Scientist: One glutamate stands out in this site, a loop residue touched by both antibody chains. The target is the ribonuclease P protein component from Rhodospirillales: MAAAIPRLKRRPEFLRVAGAKRKWVAPGLILQARRHGSGDRRRGGIHEETTSIRVGFTVSRKVGNAVERNRVRRRLRAAVGKVMPVHAKEGHDFVIIGRNATLRRPFAVLMKDLETALKRLHAYIELKQQ

The starting antibody Fv, numbered sequentially along each chain, is: VH: DVQLQESGPGLVKPSQSLSLTCSVTGYSITERDKWNWIRQFPGNKLEWMGYIFVGGLTSYNPSLKNRVSITRDTSKNQFFLKLNSVTAEDTARYYCTRGGMGYQYWGQGTLVTVSA VL: DIVMTQSQKFMSTSVGDRVSITCKASQNVDDYLAWYQQKPGQSPKLLIYSASNRRTGVPDRFTGSGSGTDFTLTINNMKSEDLADYFCQQLEYTPYTFGAGTKLELK

Colleague: That is the target's Glu90, which forms a salt bridge with heavy-chain Lys34 and lies against light-chain Tyr32. The structures and outcomes we discuss are predictions from a model, plausible but unverified by measurement.

Scientist: The first trial changes heavy-chain phenylalanine 53 to tyrosine, in CDR-H2, where the ring rests on the target's Val86. Is it expected to keep, gain or lose binding?

Colleague: It is likely to lose binding. Tyrosine hydrogen-bonds to the target's Pro85 backbone and reaches Leu127, but the pose shifts and heavy-chain Arg32 loses its bonds to Thr51 and Pro85. The new bond probably costs more than it brings.

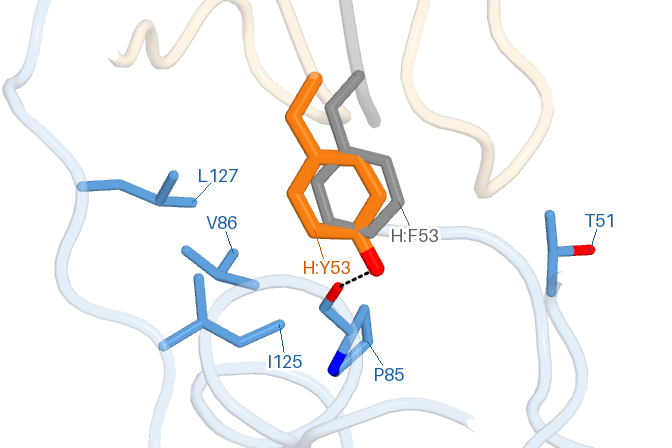
Heavy-chain phenylalanine 53 to tyrosine near the target's Pro85, Val86 and Leu127, with the old side chain gray, the new one orange and target residues blue. These views use one predicted model apiece and draw its polar contacts as dashes; the text goes by what most predictions agree on, which may be fewer bonds.

Scientist: I can only afford improvements. Does light-chain leucine 91 to isoleucine qualify? This CDR-L3 leucine has no steady target contact.

Colleague: It doesn't; predicted binding goes down, and the model finds no reliable pose. The contacts don't explain why.

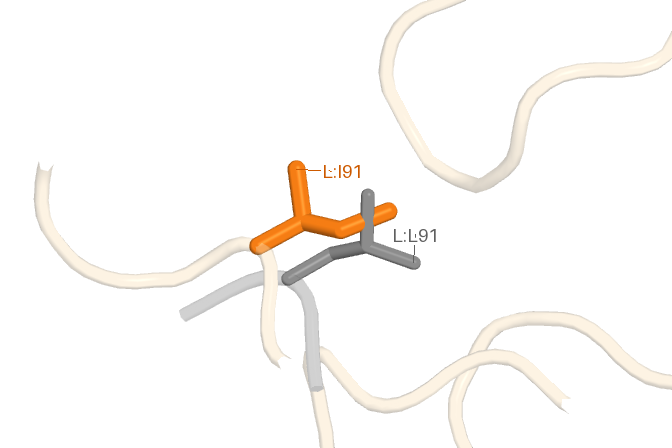
Light-chain leucine 91 to isoleucine, with no target residue close enough to draw.

Scientist: Take heavy-chain phenylalanine 53 to leucine with tyrosine 60 to valine, both in CDR-H2. Only the phenylalanine steadily touches the target, at Val86. Improvement or regression?

Colleague: A predicted regression, with no dependable pose. Leucine may cover Val86 less well than a ring, or Tyr60 may support its own loop.

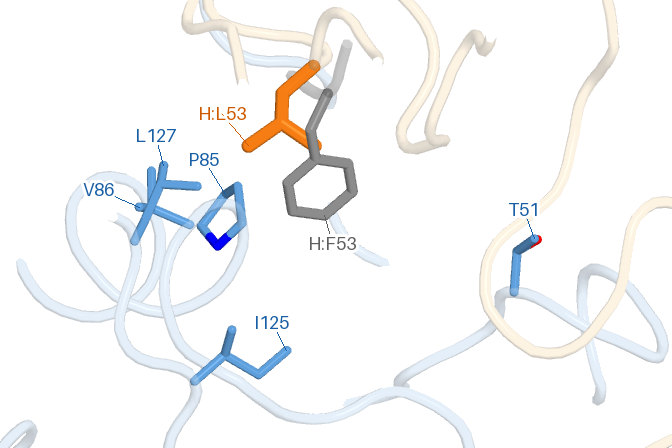
Heavy-chain phenylalanine 53 to leucine near the target's Pro85, Val86 and Leu127.

Scientist: In heavy-chain CDR-H3, Gly99 grazes the target's Thr50 and Thr51, while Met101 shares a backbone hydrogen bond with Thr50 and lies against Glu90 and Gly91. How does binding respond to glycine 99 to asparagine with methionine 101 to leucine?

Colleague: It is likely to fall sharply, and the pose becomes uncertain. There may be no room for a side chain at 99, though this trial cannot separate the substitutions.

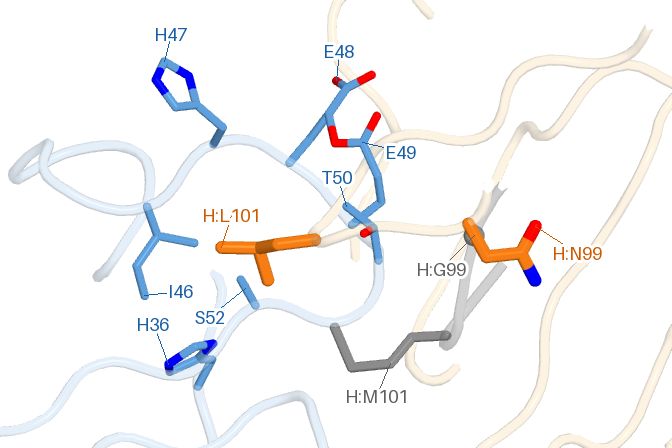
Heavy-chain glycine 99 to asparagine and methionine 101 to leucine, laid onto the earlier pose near the target's Glu49 and Thr50.

Scientist: Heavy-chain Arg32, in CDR-H1, hydrogen-bonds to the backbone of the target's Thr51, Pro85 and Ala88, and leans on Ile53. Does arginine 32 to histidine make the cut?

Colleague: No; predicted binding drops steeply, without a convincing pose. Arginine is long and can donate hydrogen bonds to several carbonyls at once, which histidine probably cannot match.

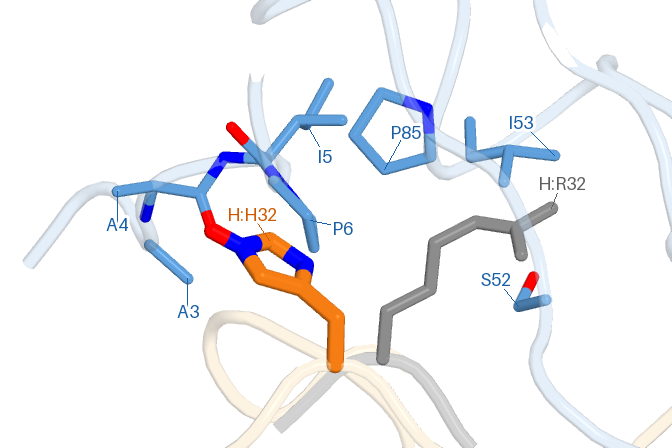
Heavy-chain arginine 32 to histidine near the target's Ile53 and Pro85.

Scientist: Now pair heavy-chain arginine 32 to phenylalanine with light-chain tyrosine 32 to valine. That CDR-L1 tyrosine lies against the target's Arg35, Lys89 and Glu90, and hydrogen-bonds to the Glu90 backbone. Better or worse?

Colleague: Much worse in the prediction, with no settled pose. Neither new side chain can donate a hydrogen bond, so either could be responsible.

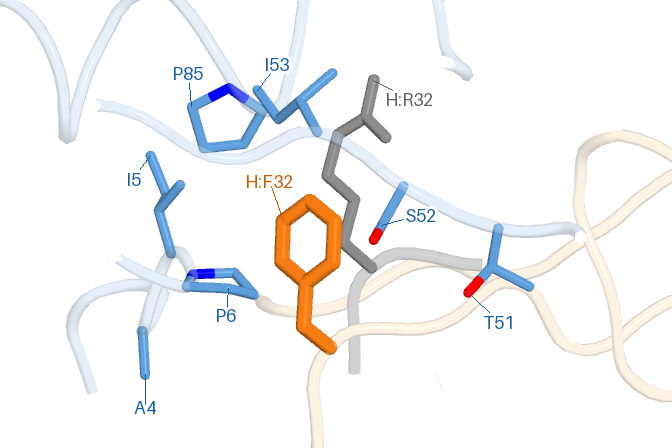
Heavy-chain arginine 32 to phenylalanine near the target's Thr51, Ile53 and Pro85.

Scientist: What is expected when that same ring changes alone, light-chain tyrosine 32 to lysine?

Colleague: A large loss of binding, and no trustworthy pose. Lysine gives up the flat packing surface and brings positive charge toward the target's Arg35 and Lys89, which probably repel it.

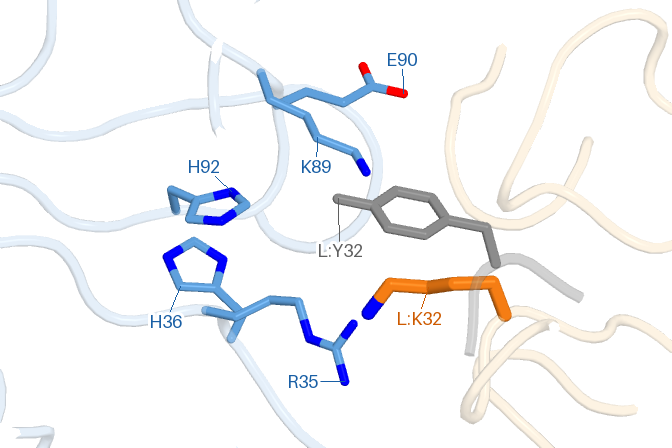
Light-chain tyrosine 32 to lysine near the target's Arg35, Lys89 and Glu90.

Scientist: Light-chain Asp31, in CDR-L1, forms a salt bridge with the target's Arg35, and framework Tyr49 rests on Glu48. Is aspartate 31 to leucine with tyrosine 49 to serine worth paying for?

Colleague: It isn't; computed binding goes down. Leucine only brushes the target's His36, serine makes no lasting contact, and light-chain Thr56 loses its backbone bond to Glu48. Light-chain Asp30 now touches Arg35, apparently too little compensation.

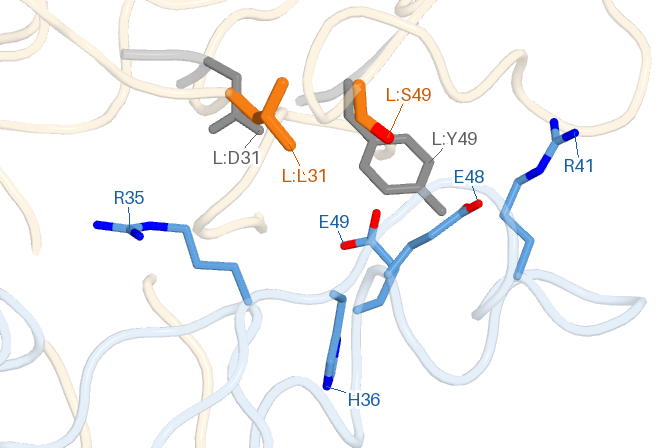
Light-chain aspartate 31 to leucine and tyrosine 49 to serine near the target's Arg35, His36 and Glu48.

Scientist: Heavy-chain Lys34 pairs with the target's Glu90 and touches Thr51, while Gly100 skims both, along with Thr50. Is lysine 34 to glutamine with glycine 100 to serine a step forward or back?

Colleague: A long step back in the model, which cannot place the antibody reliably. Glutamine removes the salt bridge and serine may crowd a close approach; either could explain it.

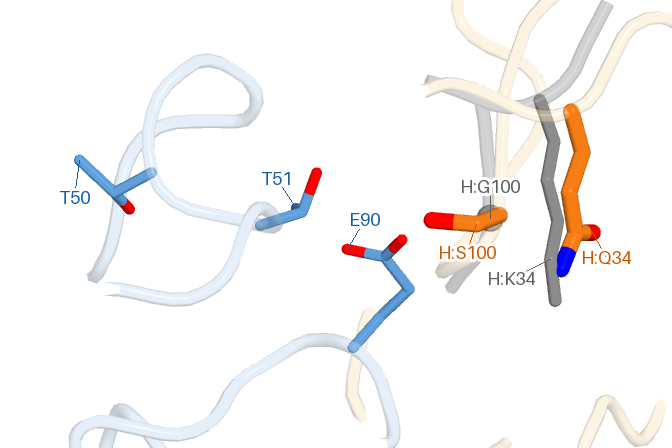
Heavy-chain lysine 34 to glutamine and glycine 100 to serine near the target's Thr50, Thr51 and Glu90.

Scientist: Consider heavy-chain methionine 101 to leucine with light-chain glutamate 92 to aspartate. The methionine touches the target's Thr50, Glu90 and Gly91, and the CDR-L3 glutamate pairs with Lys89. Keep, gain or lose?

Colleague: It is likely to gain binding, and becomes the working design. Leucine stays against Glu90 and Gly91. Aspartate keeps the salt bridge and adds hydrogen bonds to Lys89 and the target's His122, perhaps because a shorter acid draws the loop closer. Neither substitution earns sole credit, but Asn99 now looks the likelier cause of the earlier loss with Leu101.

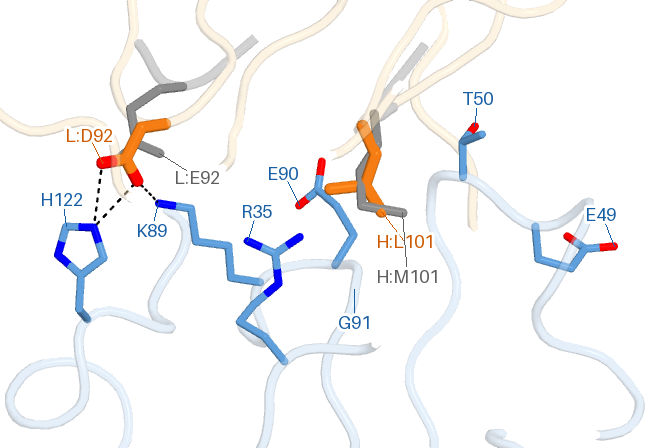
Heavy-chain methionine 101 to leucine and light-chain glutamate 92 to aspartate near the target's Lys89, Glu90, Gly91 and His122.

Scientist: On that design, does heavy-chain phenylalanine 53 to tyrosine with light-chain aspartate 92 to phenylalanine qualify? Phe53 now touches the target's Val86 and Leu127, while Asp92 holds Lys89 and His122.

Colleague: It doesn't; predicted binding falls a long way, with no clear pose. Tyr53 is already unfavorable alone, and removing the acid beside Lys89 probably adds to the damage.

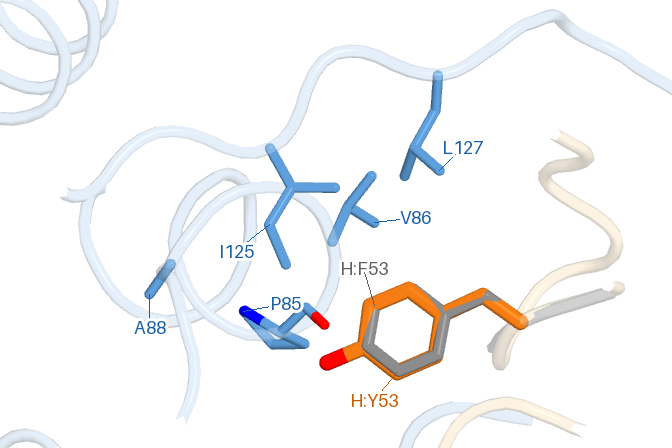
Heavy-chain phenylalanine 53 to tyrosine, laid onto the earlier pose near the target's Pro85, Val86 and Leu127.

Scientist: Heavy-chain Leu101 sits against the target's Glu90 and Gly91. Is leucine 101 to phenylalanine an improvement or a regression?

Colleague: A large predicted regression, leaving the pose in doubt. Methionine and leucine both fit, so a broad, rigid ring is probably the wrong shape.

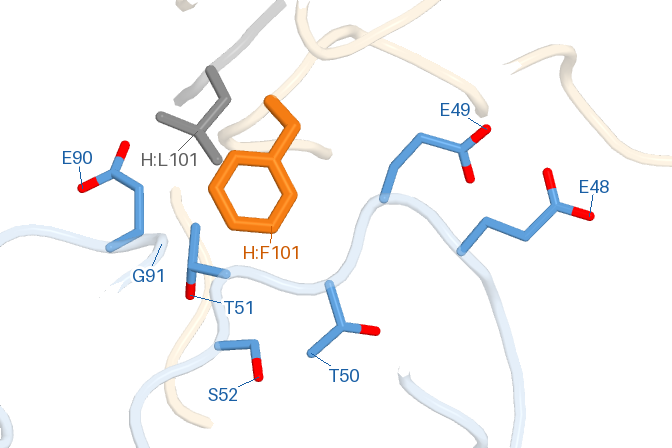
Heavy-chain leucine 101 to phenylalanine near the target's Thr50, Glu90 and Gly91.

Scientist: Light-chain Asp30, in CDR-L1, only grazes the target's His122. What should binding do with aspartate 30 to tyrosine?

Colleague: It is likely to rise, and the substitution joins the working design. Tyrosine lies against His122, plausibly supplying surface that the short aspartate lacks. Contacts elsewhere also shift, with gains at the target's Glu49 and Thr50 and losses at Lys128 and Gln129.

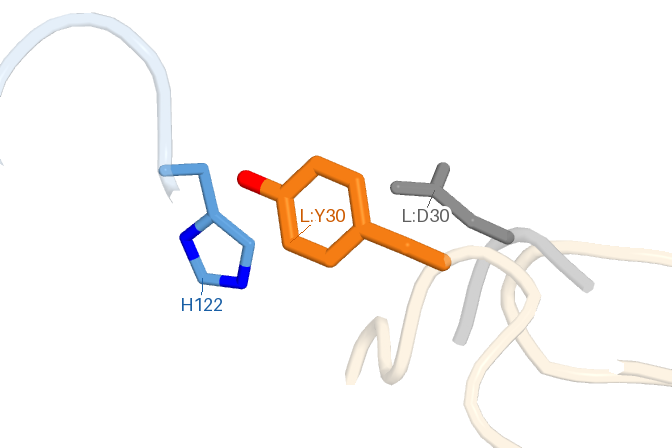
Light-chain aspartate 30 to tyrosine beside the target's His122.

Scientist: Does heavy-chain glycine 55 to leucine with glutamine 104 to alanine earn a place? The CDR-H2 glycine has no steady contact, and the CDR-H3 glutamine hydrogen-bonds to the target's Thr50.

Colleague: It does; predicted binding goes up, and both are carried forward. Leucine reaches the target's Met1, while alanine and heavy-chain Leu101 settle against Glu49. Heavy-chain Arg32 gains a bond to the Met84 backbone, though some bonds to Thr50 and Thr51 disappear. Added hydrophobic contact or a reseated CDR-H3 could be responsible.

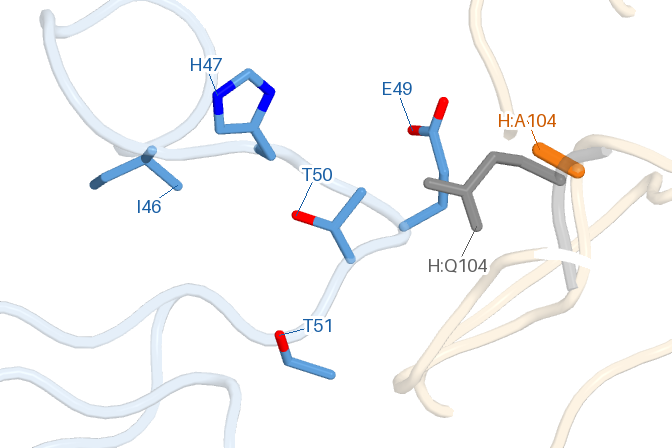
Heavy-chain glutamine 104 to alanine near the target's Glu49 and Thr50.

Scientist: Take light-chain asparagine 53 to tyrosine with aspartate 92 to arginine. The CDR-L2 asparagine skims the target's Ser38, and the aspartate bonds to Lys89 and His122. Better or worse than the working design?

Colleague: Far worse, by prediction. Tyrosine touches the target's Gly37, but arginine loses the salt bridge and only brushes His122 and Tyr124. The target's Lys89 also ends up near heavy-chain Lys34, another positive charge. The charge reversal is the likelier cause, though it is not isolated.

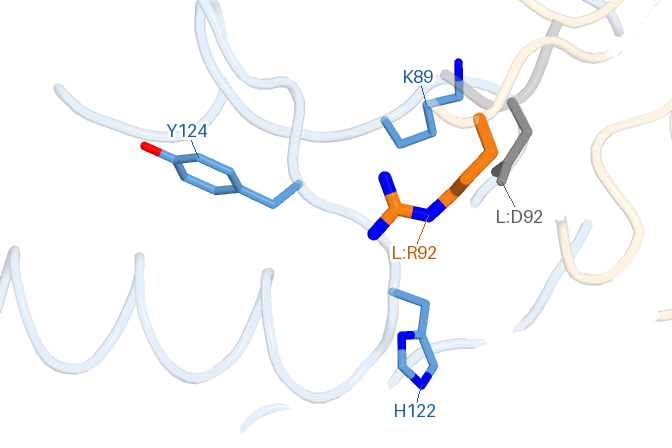
Light-chain aspartate 92 to arginine near the target's Lys89, His122 and Tyr124.

Scientist: Which design comes out best overall?

Colleague: The one with heavy-chain Leu55, Leu101 and Ala104 and light-chain Tyr30 and Asp92. It has a confidently modelled interface and is predicted to bind far better than the start: VH: DVQLQESGPGLVKPSQSLSLTCSVTGYSITERDKWNWIRQFPGNKLEWMGYIFVLGLTSYNPSLKNRVSITRDTSKNQFFLKLNSVTAEDTARYYCTRGGLGYAYWGQGTLVTVSA VL: DIVMTQSQKFMSTSVGDRVSITCKASQNVYDYLAWYQQKPGQSPKLLIYSASNRRTGVPDRFTGSGSGTDFTLTINNMKSEDLADYFCQQLDYTPYTFGAGTKLELK

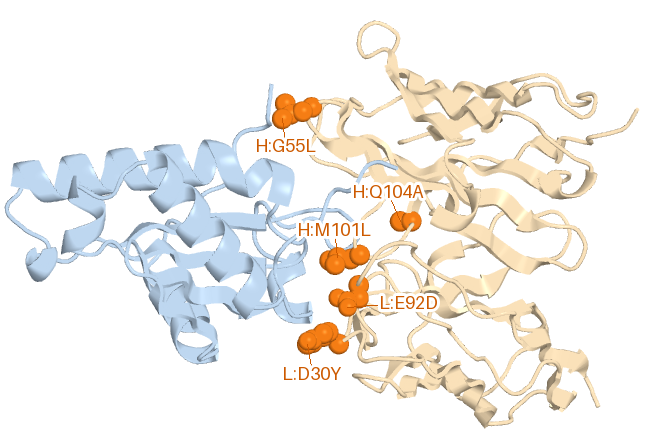
The whole final complex, target pale blue and binder pale orange, with side chains that differ from the start as orange spheres.

Scientist: So what does this target want from a binder?

Colleague: The predictions favor heavy-chain Arg32 bonding to the target's backbone at Thr51, Met84, Pro85 and Ala88. They also favor matched charges: heavy-chain Lys34 with the target's Glu90, light-chain Asp31 with Arg35, and light-chain Asp92 with Lys89.

For packing, they favor light-chain tyrosines at 30, against the target's His122, and at 32, against Arg35 and Lys89. In the heavy chain they favor Phe53 on the target's Val86, an aliphatic side chain at 101 beside Glu90 and Gly91, and Leu55 together with Ala104.

They disfavor rings at heavy-chain 32 and 101, tyrosine at heavy-chain 53, isoleucine at light-chain 91, and positive charge facing the target's Arg35 or Lys89. Heavy-chain Gly99 and Gly100 seem best left small, though that evidence, like that for the charge pairs, comes from combined substitutions.